Side-chain replacements in a minibinder against a Rhodobacterales DUF1330 protein

The target is a DUF1330 domain-containing protein from Rhodobacterales.

Target sequence: MTAYAMVTITVTDPDKLAAYREVAGPAMAKHGVSPLAVSGDAQVIEGNGAAPNVTVILQFENREAALGWINDPEIAEVHKMRQAAGDSRIVLM

Starting binder: SKRMQQLMEIFIAFAIILFKAEIRYLAKRNAKKAIKAAKKALKLVKEYRKLLKKLGIKSKLANKMLNDLEKFAKKELKEAKKEYKKLQ

All structures and changes in binding described here are computed predictions rather than measurements.

1. Leu26→Met replaces a leucine in the binder's first helix that rests against target Pro14. The predicted effect on binding is strongly negative, so the starting design remains the running best. The variant cannot be placed reliably on the target. Leucine's shape may suit the proline ring better than a flexible methionine does.

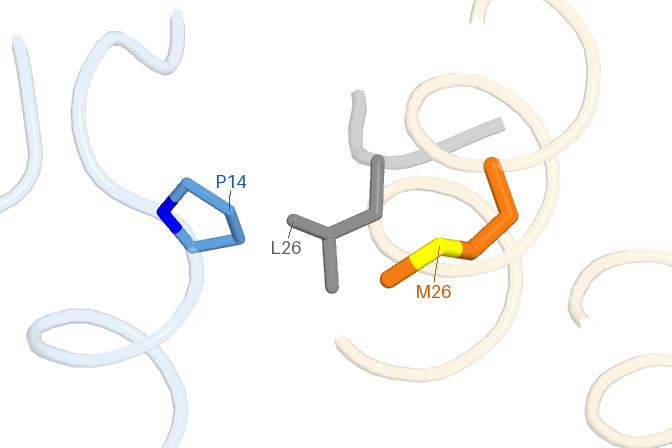
Leu26→Met beside target Pro14, with the old side chain in gray, the new one in orange and the target in blue. Each close-up shows one of several predicted models, with close polar atoms joined by dashes; some don't hold up in repeat predictions, and the text doesn't count them.

2. Leu44→Arg changes a second-helix residue that has no consistent contact with the target. After this replacement, the predicted affinity is higher, and the variant becomes the running best. Arg44 forms a salt bridge with target Glu22, which presumably outweighs the cost of sitting near the positive charge of target Arg21.

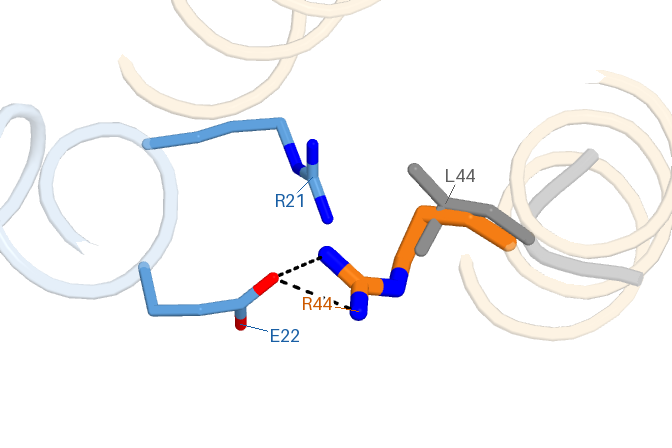
Leu44→Arg with target Arg21 and Glu22.

3. Glu22→Asn puts a shorter, neutral side chain where the binder's first helix makes a salt bridge to target Arg21. The modelled hold on the target becomes much looser, and the replacement is dropped. No dependable bound structure emerges, but losing the charge that pairs with the arginine is a likely cause.

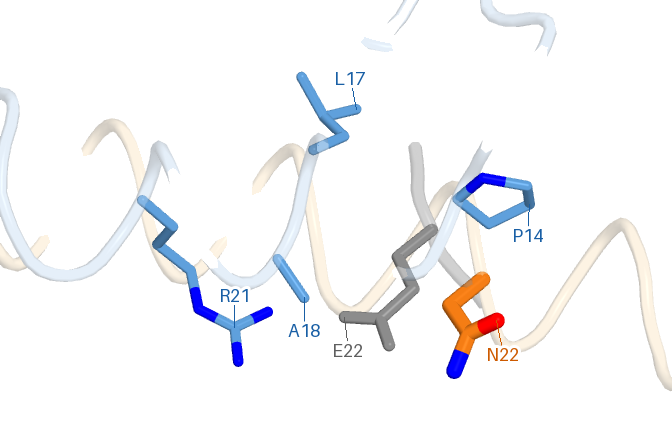
Binder Glu22→Asn with target Pro14, Leu17, Ala18 and Arg21.

4. Glu22→Tyr trades the same salt bridge to target Arg21 for a large aromatic ring. Evaluated computationally, it hurts binding badly compared with the running best. Where this variant sits is also uncertain, though the result suggests that bulk cannot stand in for the negative charge.

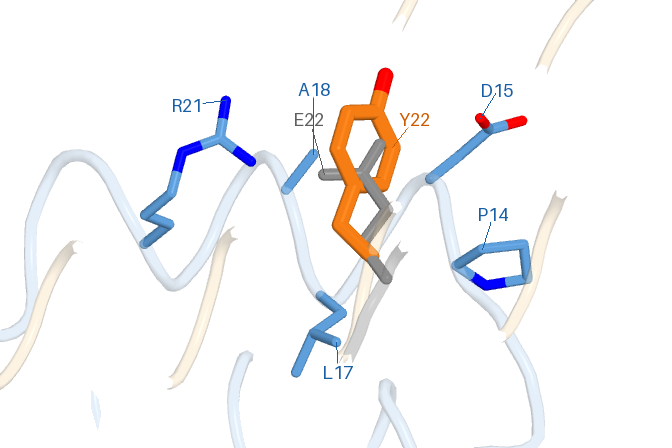
Binder Glu22→Tyr, overlaid on the earlier design's pose, with target Pro14, Asp15, Leu17, Ala18 and Arg21.

5. Ile17→Val trims a carbon from a first-helix residue lying against target Val38, Ser39, Gly40 and Val54. When introduced into this binder, it improves predicted binding and is carried forward with Arg44. Val17 keeps all of those contacts except Gly40, while binder Phe11 gains contact with target Met28 and Pro35. The smaller side chain may let the helix settle better against the target's strands.

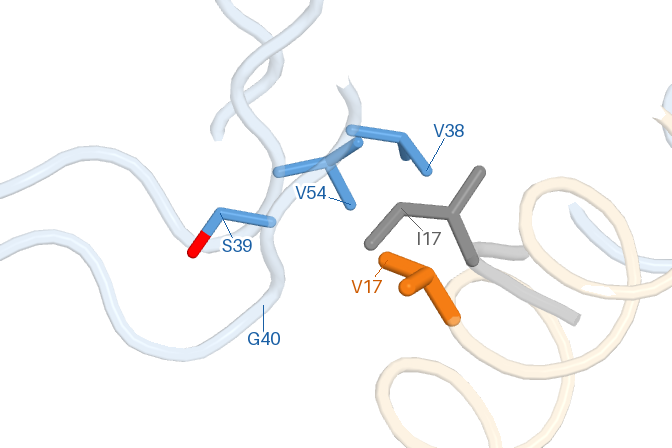
Ile17→Val with target Val38, Ser39, Gly40 and Val54.

6. Phe19→Arg replaces a first-helix ring that leans on target Arg21. In this binder, it reduces modelled binding and is not kept. Arg19 still touches that arginine but brings a like charge close to it, and binder Arg44 loses its salt bridge to target Glu22. Repulsion and the loss of the flat ring probably both contribute.

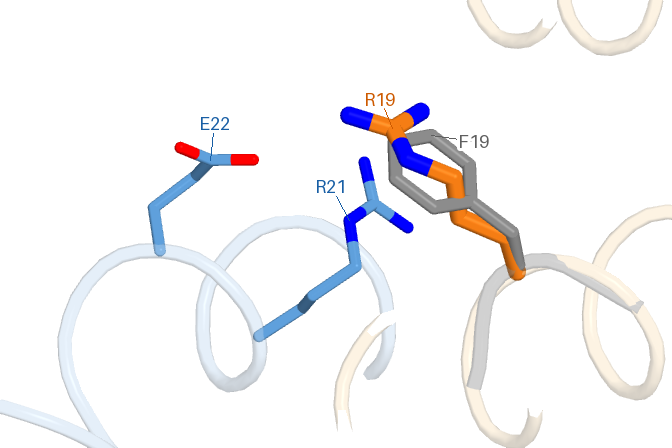
Phe19→Arg with target Arg21 and Glu22.

7. Phe14→Tyr adds a hydroxyl to a first-helix ring nestled among target Ala24, Met28, Pro35 and Val56. The computed effect on binding is about neutral, and the running best keeps phenylalanine. Tyr14 hydrogen-bonds to target Tyr20 and touches Met28, Val38 and Val56, but no longer Ala24 or Pro35. The gains and losses seem to cancel.

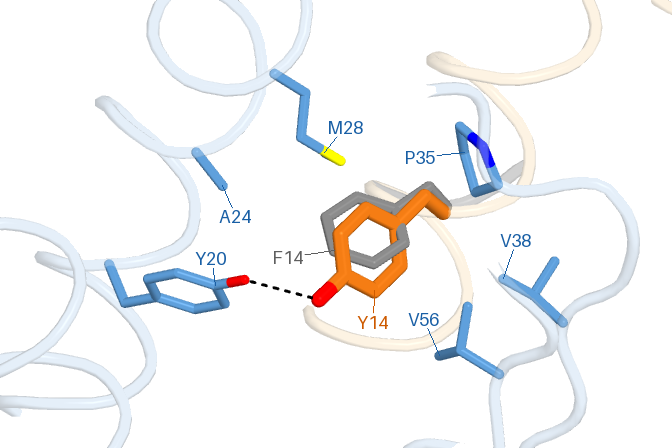
Phe14→Tyr with target Tyr20, Ala24, Met28, Pro35, Val38 and Val56.

8. Phe11→His puts a smaller, more polar ring where the first helix covers target Gly25, Met28 and Pro35. With this replacement, the expected affinity is lower than that of the running best. His11 touches target Gly25 and Pro26 but leaves Met28 and Pro35. Its binder neighbours Leu7, Ile10 and Phe14 pick up contacts, while binder Lys33 loses a salt bridge to target Asp15. This patch probably prefers a larger nonpolar ring.

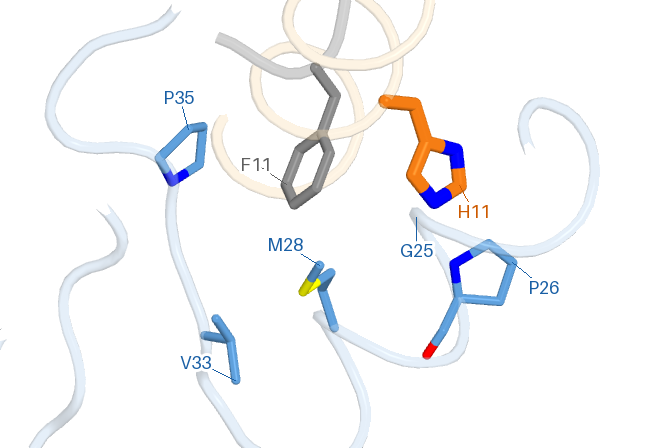
Phe11→His with target Gly25, Pro26, Met28, Val33 and Pro35.

9. Phe11→Lys swaps the same ring over target Gly25, Met28 and Pro35 for a flexible, charged chain. The binder's predicted hold is looser, so Phe11 stays. Lys11 reaches only target Pro26. Binder Leu7 and Phe14 gain contacts, but farther along the helix Val17 parts from target Val54 and Tyr25 from target Thr12. As with histidine, poorer cover of a nonpolar patch is the likely cost.

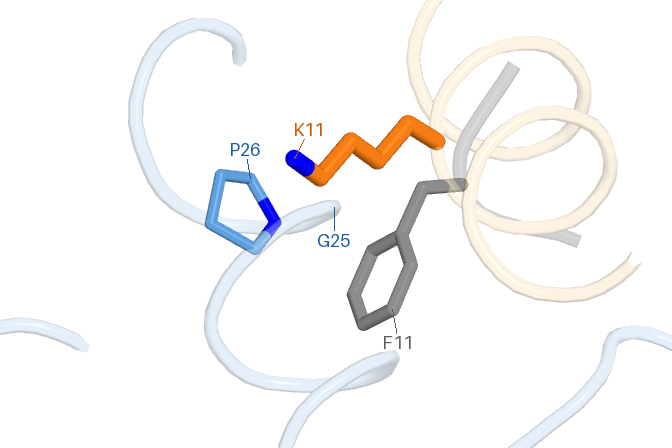
Phe11→Lys, with the old binder overlaid on the new pose, beside target Gly25 and Pro26.

10. Phe19→Val puts a small, branched side chain in place of the ring against target Arg21. In the modelled comparison it hurts binding severely, and the running best is unchanged. Val19 still touches the arginine, so the contacts do not explain the size of the drop. Since the arginine variant also lost ground, the broad aromatic face may be what matters here.

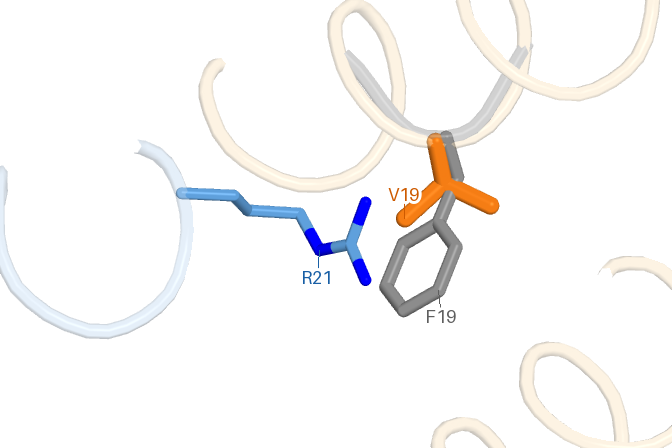
Phe19→Val with target Arg21.

11. Leu18→Ile moves the branch point of a first-helix side chain that contacts target Tyr20, Arg21 and Val54. Introduced into the running best, it is predicted to impair binding greatly and is set aside. Ile18 keeps target Arg21 and Val54 but exchanges Tyr20 for Leu17, while binder Phe14 now reaches target Tyr20. Branching next to the backbone may fit this site poorly, although the contact changes are modest for so large a loss.

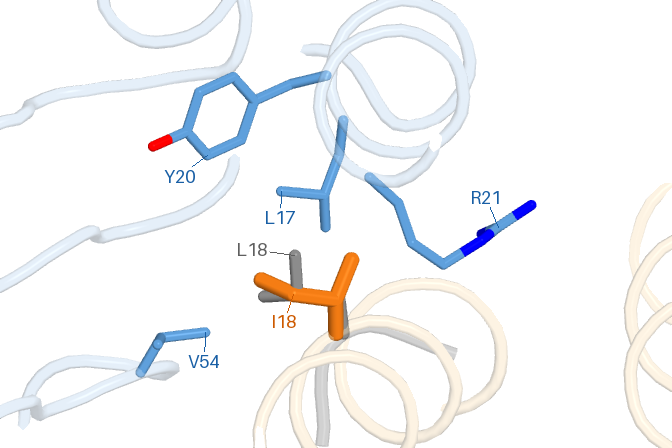
Leu18→Ile with target Leu17, Tyr20, Arg21 and Val54.

12. Ala13→Phe enlarges a first-helix residue that only grazes target Val38. In this binder, the replacement reduces computed binding, so alanine stays. Phe13 lies against target Pro35 and Val38, and some contacts appear elsewhere. However, binder Ile10 and Phe11 both lose target Pro35, and Phe11 also loses target Met28. The new ring seems to displace useful packing.

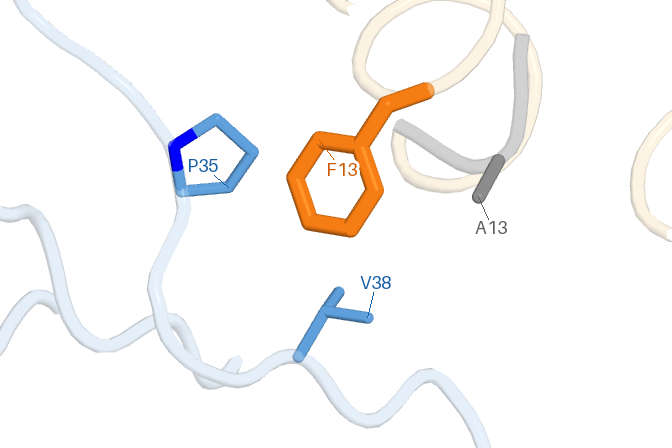
Ala13→Phe with target Pro35 and Val38.

13. Leu26→Ile reshapes the side chain on target Pro14 without changing its size. The predicted effect on binding is negative, and leucine is retained. Ile26 still meets the proline, but the salt bridge from binder Lys33 to target Asp15 disappears. Together with the methionine variant, this suggests that being hydrophobic is not enough here and that shape matters too.

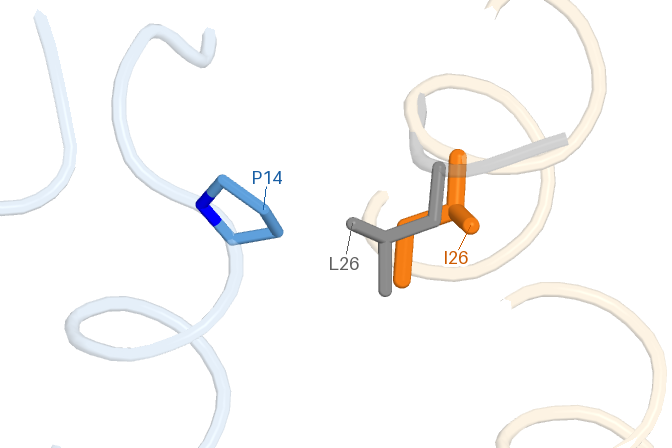
Leu26→Ile with target Pro14.

14. Ile10→Arg places a long, charged side chain where the first helix touches target Pro35. After this replacement, the modelled affinity is much higher, and Arg10 joins Val17 and Arg44 in the running best. It hydrogen-bonds to target Ser34 and Gln59 while lying along Pro35 and Leu36. Binder Phe11, Phe14 and Leu18 also gain contact with target Ser34, Tyr20 and Leu17, respectively. Arginine probably suits these strands because its stem preserves packing while its tip reaches polar partners.

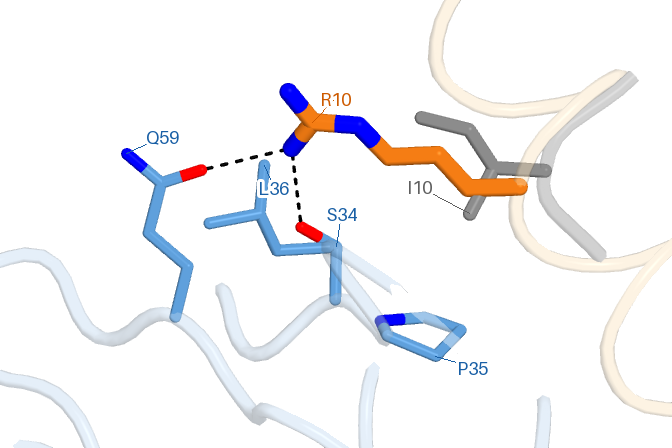
Ile10→Arg with target Ser34, Pro35, Leu36 and Gln59.

15. Leu18→Arg puts a long, charged side chain where the binder's leucine now meets target Leu17, Tyr20, Arg21 and Val54. The expected hold on the target is far looser, and the running best stands. No bound arrangement is predicted with confidence. A charge in this largely nonpolar site, next to target Arg21, would likely be costly, and the isoleucine variant already suggested little tolerance for a different shape.

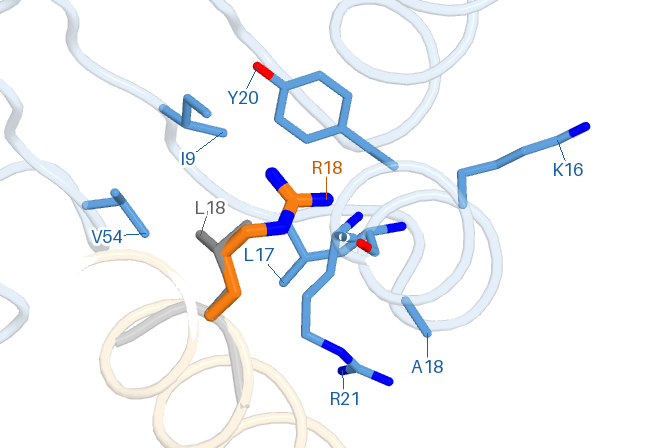
Leu18→Arg, overlaid on the earlier design's pose, with target Ile9, Lys16, Leu17, Ala18, Tyr20, Arg21 and Val54.

16. Glu22→Met replaces the binder's salt-bridge partner for target Arg21 with a nonpolar chain of similar length. When binding is computed, the replacement hurts it and is not kept. Met22 rests on target Ala18 instead. The loss is smaller than those seen with asparagine or tyrosine in an earlier running best, but all three point to a need for the negative charge.

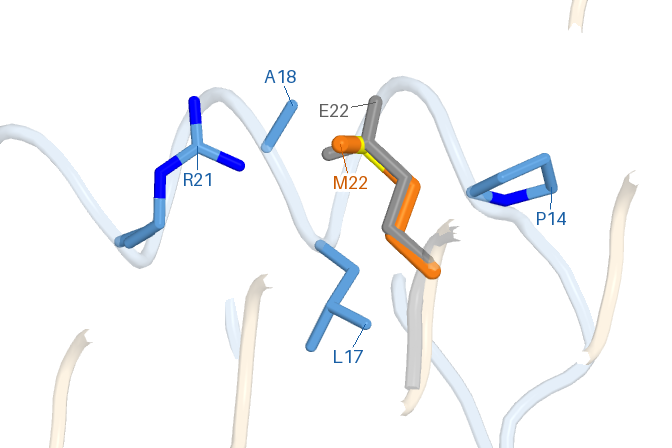
Binder Glu22→Met with target Pro14, Leu17, Ala18 and Arg21.

The best design overall carries Ile10→Arg, Ile17→Val and Leu44→Arg. It is predicted to bind far better than the starting design, and its interface is modelled with confidence.

Final binder: SKRMQQLMERFIAFAIVLFKAEIRYLAKRNAKKAIKAAKKALKRVKEYRKLLKKLGIKSKLANKMLNDLEKFAKKELKEAKKEYKKLQ

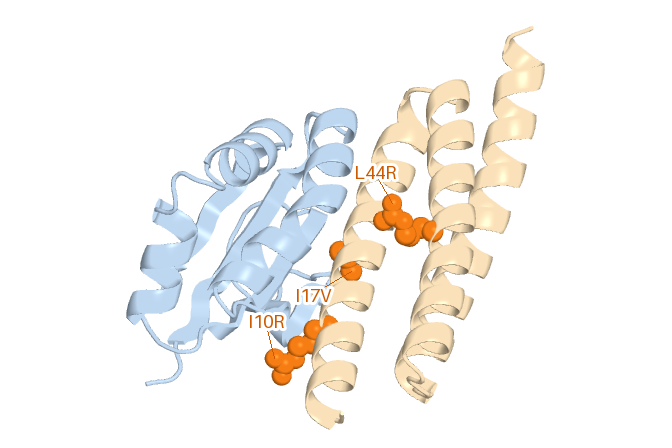
The final complex, with the target in pale blue, the binder in pale orange and the side chains that differ from the start as orange spheres.

Against this target, the predictions favor a binder whose first helix presents a closely fitted nonpolar face. Binder Phe11 covers target Gly25, Met28 and Pro35, and position 14 takes phenylalanine or tyrosine about equally well. Valine is preferred to isoleucine at binder position 17, against the target's strands. Leucine is favored at 18, beside target Tyr20 and Val54, and at 26, on target Pro14.

Around that face, the predictions favor specific partners for the target's polar groups. Target Arg21 is best met by an aromatic ring at binder position 19 and a glutamate at 22. Arginine at binder position 10 supplies hydrogen bonds to target Ser34 and Gln59, and arginine at 44 pairs with target Glu22. Binder Arg24 and Tyr25 hydrogen-bond to the backbone of target loops, and binder Lys33 pairs with target Asp15, though no variant tests these residues directly.

The changes to avoid in the binder, by these predictions, are removing the charge at 22, giving up the rings at 11 or 19, adding a bulky ring at 13, and replacing the leucines at 18 or 26, even with something as similar as isoleucine.